Design review of a minibinder against clostridial Cas2

The surface that the binder covered on Cas2, a CRISPR-associated endoribonuclease from Clostridia, was a stretch of beta strands and their adjoining loops. Valine, leucine and tyrosine side chains formed its middle, with acidic residues on one side and arginines on the other. The 85-residue minibinder lay across it using its first two helices and the loop after them. All structures and outcomes here were computed, and none has been checked by experiment.

Target sequence: MLVVIVYDISTAEAGGQKRLRKVARLCRDWGISVQDSVYECELDASQYRSLKEKLGGLIQPDRDSIRFYLLGNRFQRRIETLGRERVQWDRETYVI

Starting binder sequence: MSEESDEDEDREDDRLIIELLDSIKSKFLKNLKKDKKNAKKIAKSFLKFLEKILESVKENGYSENVKNRVRYFIEFLKRLLKRLQ

Predicted complex (target, then binder):
Amino acid sequence: MLVVIVYDISTAEAGGQKRLRKVARLCRDWGISVQDSVYECELDASQYRSLKEKLGGLIQPDRDSIRFYLLGNRFQRRIETLGRERVQWDRETYVI
Amino acid sequence: MSEESDEDEDREDDRLIIELLDSIKSKFLKNLKKDKKNAKKIAKSFLKFLEKILESVKENGYSENVKNRVRYFIEFLKRLLKRLQ
Repeated sequence: MLVVIVYDISTAEAGGQKRLRKVARLCRDWGISVQDSVYECELDASQYRSLKEKLGGLIQPDRDSIRFYLLGNRFQRRIETLGRERVQWDRETYVI
Repeated sequence: MSEESDEDEDREDDRLIIELLDSIKSKFLKNLKKDKKNAKKIAKSFLKFLEKILESVKENGYSENVKNRVRYFIEFLKRLLKRLQ
């Protein structure tokens, strides 16, 4: 299944650039970079679970976020998030 | 009752694609702001990506509404690229 990964890694503090590089490298091992912080990966369910677990070990959950858009069959279609689940909360702050 | 079940599945597909496309738009605009002189390259990268998304949703039996939402974004990027010529 196609999995789209969109992440936001905080680089304001010490260690943030290192986490960003590690996240990008791990995503690149499994997929293709679309642009900065956007990857497309062709994964089965077992590979996806492994990748998600490894990414979870790299981030700081109080300041980083990773969203996974699973574009599989009808039973696999979902959005999953690691880290800050209130990324939508930040979008709500941008009232248009 | 059967109509409601179909609408629930379509609504979930719509929500997934809407949130994906919103995230992609946000990243597209952020990358443009950061590197305006490479706007054509950035738009081409996202266009190529959206074409892969369209093929995937076609192969996985997504609704026509989902496919059309992806096509609209593709069409937008194609028009933008023509203006950047």

Each candidate was made from the template, meaning the best design up to that point, and compared with it. The starting binder was the first template.

The first candidate carried F46Y in helix 2, and its predicted affinity was lower. Binder F46 had rested against target V34 and Q35. Tyrosine kept those contacts and added a hydrogen bond to Q35, while binder S23 lost its hydrogen bond to target Y69. The new bond may not have repaid the cost of bringing a hydroxyl out of water, and the template was kept.

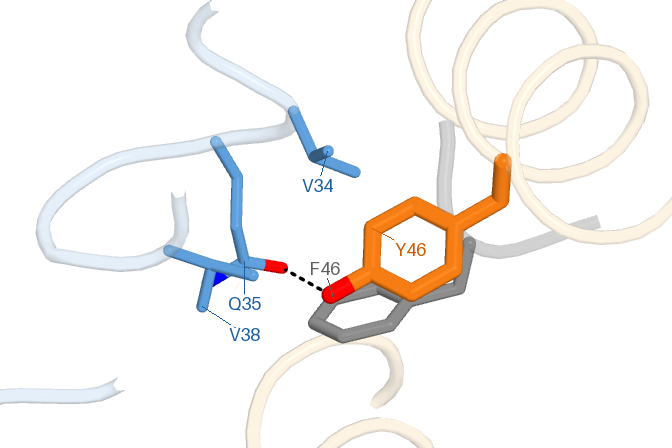
Close-up of binder change F46Y with target V34, Q35 and V38, showing the old side chain in gray, the new one in orange and the target's residues in blue. In every panel, a dashed line is a polar contact in that particular model; the description keeps to bonds found in a majority of the models.

Combining K27H, K52L and N60F gave a much lower predicted affinity. Binder K27 had lain across target V6 and V38, with its amine forming a salt bridge to D8 and a hydrogen bond to the Y7 backbone. The shorter histidine kept only the valine contacts. Leucine at binder position 52 gave up the salt bridge to target E40, whereas phenylalanine at 60 preserved the existing contacts. Lost charge pairing was a plausible cause, though no single change could be blamed.

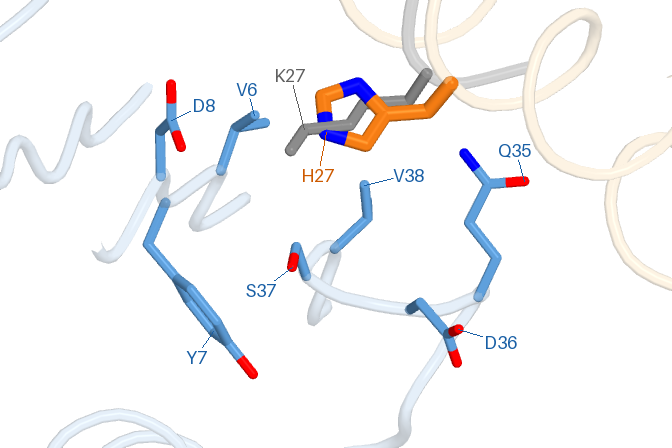
Close-up of binder change K27H with target V6, Y7, D8 and Q35 through V38.

With I17R alone, in helix 1, predicted affinity fell steeply. Binder I17 had only grazed target L71, yet the arginine version could not be placed reliably on the target. So faint a contact did not explain the result, although a long, charged side chain may have disturbed the binder's own packing.

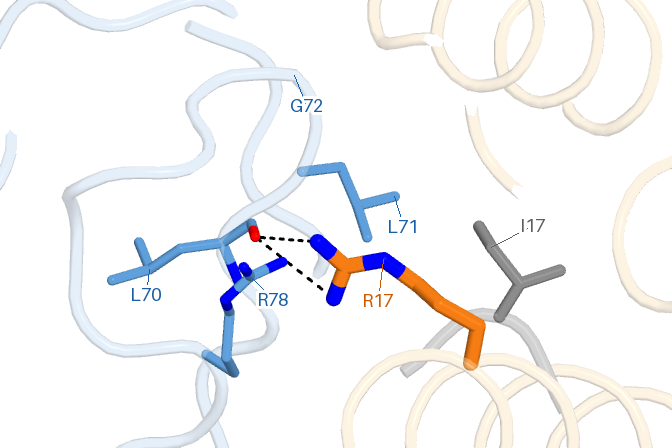
Close-up of binder change I17R with target L70, L71, G72 and R78.

The next candidate brought together L16Y, N31A and F49Y, and predicted affinity was far lower. Binder L16 had leaned on target R77 and R78, N31 had been at the fringe of Q35 and D36, and F49 had covered V4, V34 and E40. No dependable pose emerged, so there were no new contacts to compare, and the effects of the three changes could not be separated.

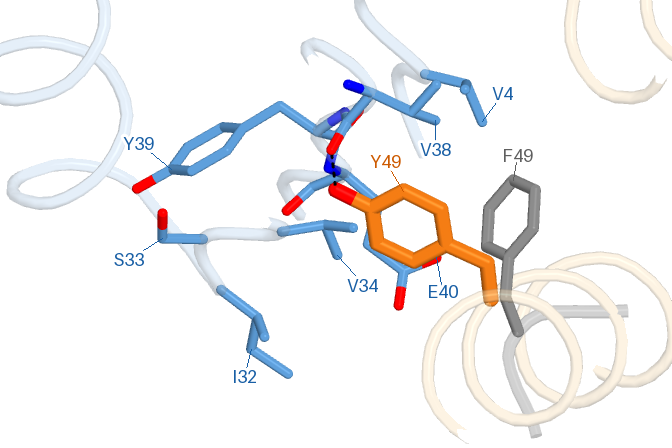
Close-up of binder change F49Y with nearby target residues, including V4, V34, V38 and E40.

L20Y left predicted affinity much lower than the template's. Tyrosine met the same target residues as leucine had, namely V4, Y69 and L71, but binder L16 came away from target R78 and binder S56 from target L2. The larger, more polar ring probably fitted this hydrophobic spot poorly and displaced its neighbors.

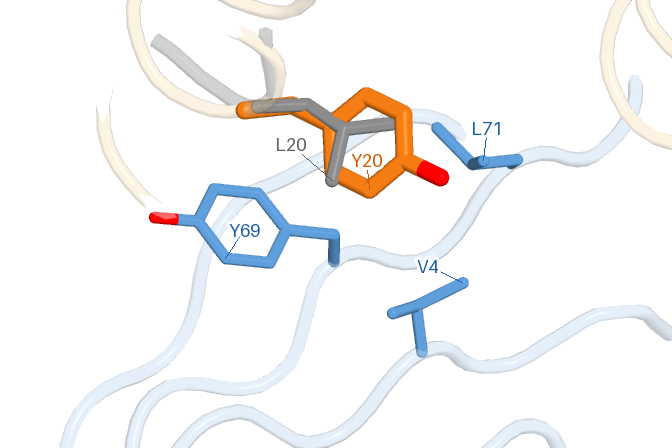
Close-up of binder change L20Y with target V4, Y69 and L71.

Predicted affinity was also lower with N31T. The binder's asparagine had only brushed target Q35 and D36, and threonine made no lasting contact. However, the whole binder shifted, breaking the salt bridges from its E9 to target R74 and from its D13 to target R77. Beta-branched threonine tends to sit less comfortably in a helix, which may have contributed to the movement.

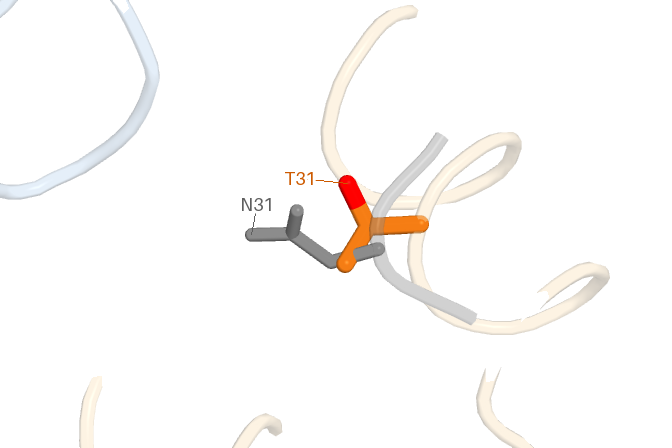
Close-up of binder change N31T, with the old binder laid onto the new pose and no target residue close enough to draw.

Changing the binder's R69 to methionine, R69M, gave a higher predicted affinity. This position lay in helix 3, and neither side chain was in regular contact with the target, so the contacts offered no explanation. An effect on the binder's fold or overall charge was possible. This candidate became the template.

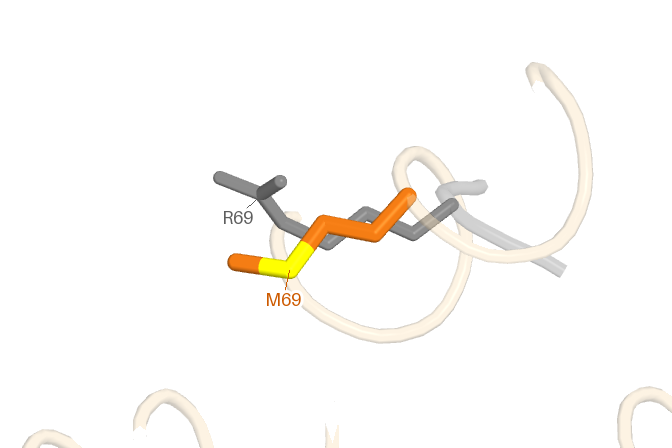
Close-up of binder change R69M, with no target residue close enough to draw.

On that template, D13E, L16W and Y62A together sent predicted affinity far lower. Binder E13 kept the salt bridge to target R77 but lost the close packing that aspartate had made, and A62 hardly reached the arginine that tyrosine had rested against. Binder W16 retained leucine's contacts with target L71, R77, R78 and I79 and added a hydrogen bond to the R78 backbone, but binder L20 lost target L71. Looser packing around R77 and crowding by the tryptophan were both possible causes.

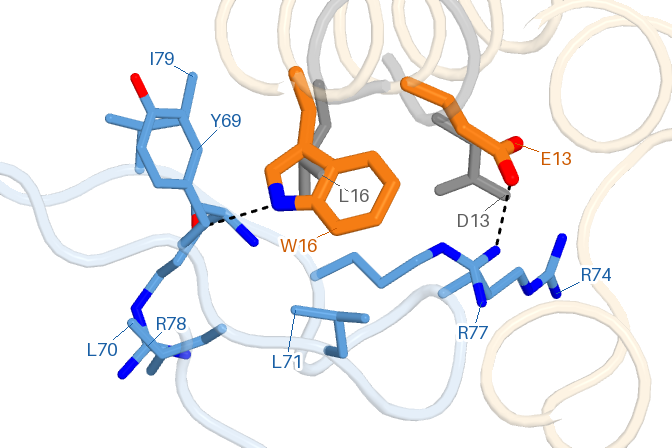
Close-up of binder changes L16W and D13E with nearby target residues, including L71, R77, R78 and I79.

The candidate with D13S, S45L and N60Y had a much lower predicted affinity as well. Serine at binder position 13 reduced the salt bridge with target R77 to a hydrogen bond, and leucine at 45 stayed marginal to target V34. Tyrosine at 60 lay against target G72 and N73 but lacked asparagine's hydrogen bond to the N73 backbone. The weakened polar anchoring along this loop may have mattered, though the changes were not tested separately.

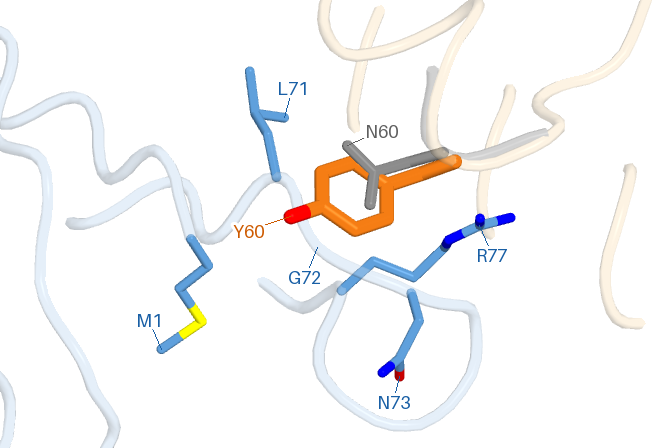
Close-up of binder change N60Y with target M1, L71, G72, N73 and R77.

L20V by itself lowered predicted affinity sharply. Valine still touched target V4 and Y69 but no longer reached L71, and in helix 2 binder I42 and F46 lost packing against target Q35 and V34, respectively. Since the larger tyrosine had also fared poorly, this site appeared to need leucine's particular length and shape.

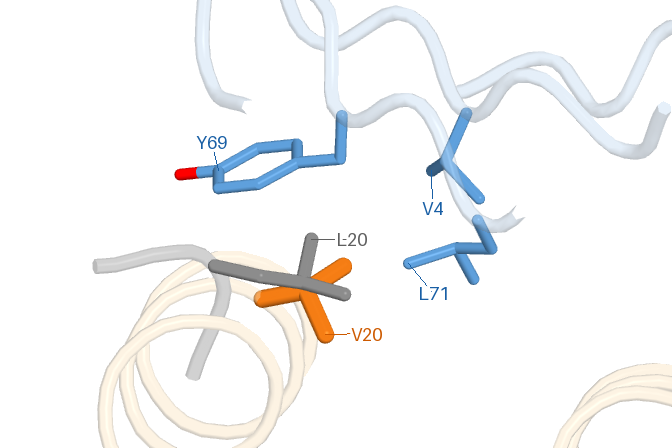
Close-up of binder change L20V with target V4, Y69 and L71.

When F49Y was tried alone, predicted affinity was far lower. Tyrosine touched target V4, V34, V38 and E40 just as phenylalanine had, but its hydroxyl gained no hydrogen bond, and binder I42 and F46 again slipped from target Q35 and V34. An unpaired polar group among valines was a likely penalty. This change could have been enough to account for the earlier result with L16Y and N31A.

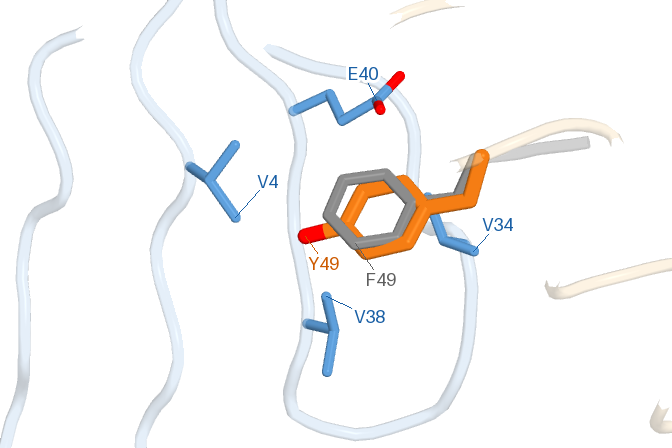
Close-up of binder change F49Y with target V4, V34, V38 and E40.

For L29M, K52R and G61E together, predicted affinity came out lower. Binder position 29 stayed off the interface, and position 61 remained at the edge of target R77. The visible difference was at binder position 52, where arginine formed a salt bridge with target E42 in place of lysine's packing and charge pairing with E40. Keeping the positive charge had not kept the partner, which may have contributed to the drop.

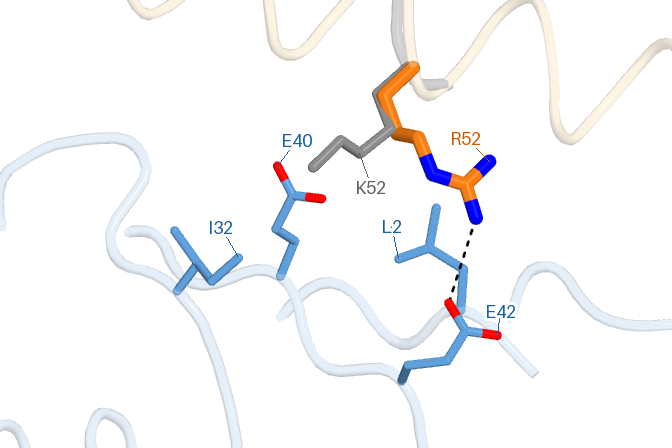
Close-up of binder change K52R with target L2, I32, E40 and E42.

A candidate bearing L16S, N60D and Y62S showed lower predicted affinity. Binder S16 only skimmed the target surface that leucine had covered. Binder D60 formed a salt bridge with target R77 but lost asparagine's hydrogen bonds, and S62 traded tyrosine's packing against R77 for a hydrogen bond. Binder L20 and I53 both lost target L71, suggesting that the new polar links did not make up for the missing hydrophobic cover.

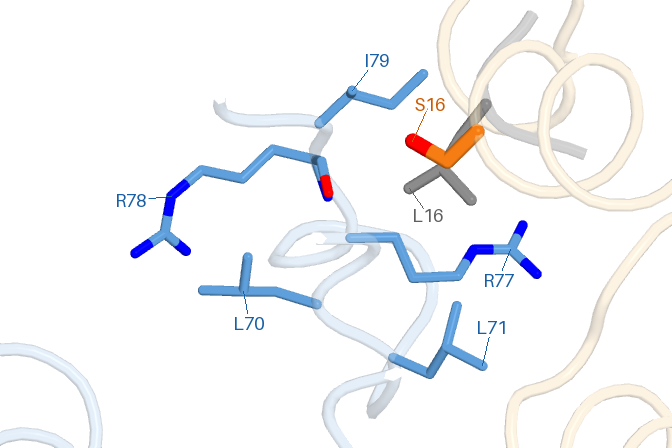
Close-up of binder change L16S with target L70, L71, R77, R78 and I79.

The combination of E9A, F49L and G61E produced a higher predicted affinity. Alanine at binder position 9 gave up the salt bridge to target R74, and E61 had no persistent target contact. Binder L49 kept target V34 and E40 while releasing V4 and V38. Meanwhile binder I53 settled against target V4, S45 against V34 and N31 against Q35. A smaller, still nonpolar residue at 49 may have let helix 2 seat better, but no candidate isolated that effect. All three changes entered the template.

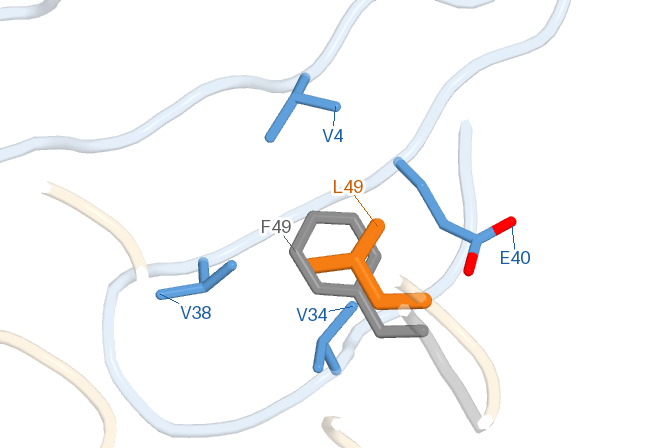
Close-up of binder change F49L with target V4, V34, V38 and E40.

With N31F, S56A and Y62F, predicted affinity was essentially unchanged. Binder F31 extended from target Q35 to D36, while A56 stayed against target L2 but lost serine's hydrogen bond to the L71 backbone. Binder F62 kept its packing against target R77 and gained L71, at the cost of tyrosine's hydrogen bond to R77. Added packing may have offset the lost polar contacts, and the template was retained.

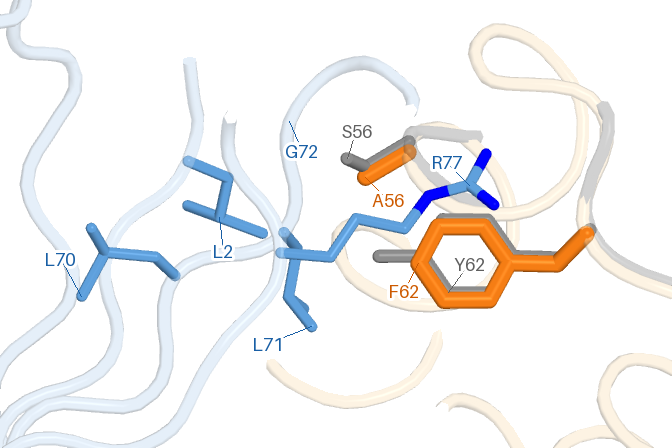
Close-up of binder changes Y62F and S56A with target L2, L70, L71, G72 and R77.

Introducing L20F, K27I and N60S led to a lower predicted affinity. Binder F20 lost target L71, as valine had. Binder I27 kept target V6 and V38 but, like histidine, could not reproduce lysine's bonds to D8 and the Y7 backbone. Binder S60 retained only its backbone hydrogen bond to target R77, losing asparagine's hold on L71, G72 and N73. Any of these losses could have contributed.

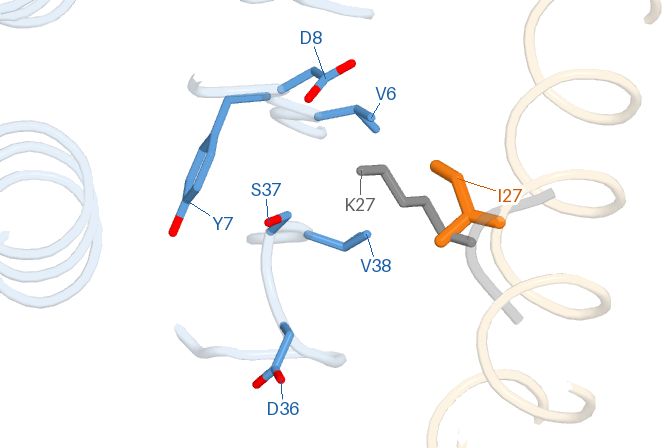
Close-up of binder change K27I with target V6, Y7, D8, D36, S37 and V38.

The best design overall carried R69M together with E9A, F49L and G61E. Its predicted affinity was much higher than that of the starting binder, and its interface was modelled with confidence.

Final binder sequence: MSEESDEDADREDDRLIIELLDSIKSKFLKNLKKDKKNAKKIAKSFLKLLEKILESVKENEYSENVKNMVRYFIEFLKRLLKRLQ

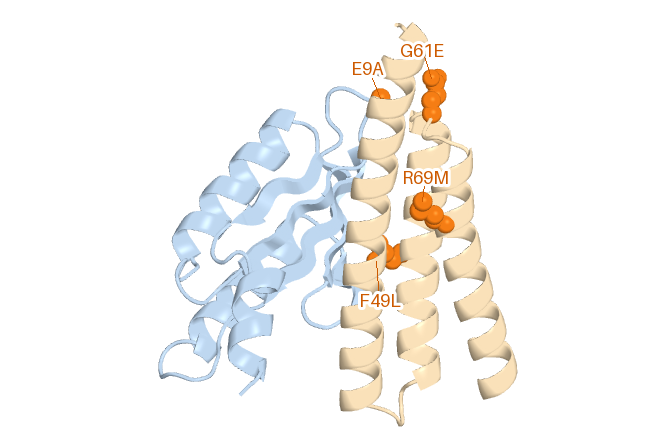
The whole final complex, with the target in pale blue, the binder in pale orange and the side chains that differ from the start as orange spheres.

For this target, the predictions favored a closely fitted, nonpolar center. The clearest case was leucine at binder position 20, against target V4, Y69 and L71, where both smaller and aromatic replacements fared worse. Binder L16, F46, L49 and I53 completed that cover, and adding a hydroxyl to the ring at 46 or 49 was unfavorable. Around the center, the favored designs kept binder K27 for target D8 and the Y7 backbone, K52 for target E40, N60 for the backbone at target L71 and N73, and D13 and an aromatic residue at 62 for target R77, although that evidence came from combined changes. The salt bridge to target R74 appeared dispensable. Away from the main contacts, the predictions favored methionine at binder position 69 and disfavored arginine at 17 and threonine at 31. Above all, they argued against giving up snug hydrophobic packing or the charge pairs with target D8, E40 and R77 for the sake of an extra hydrogen bond.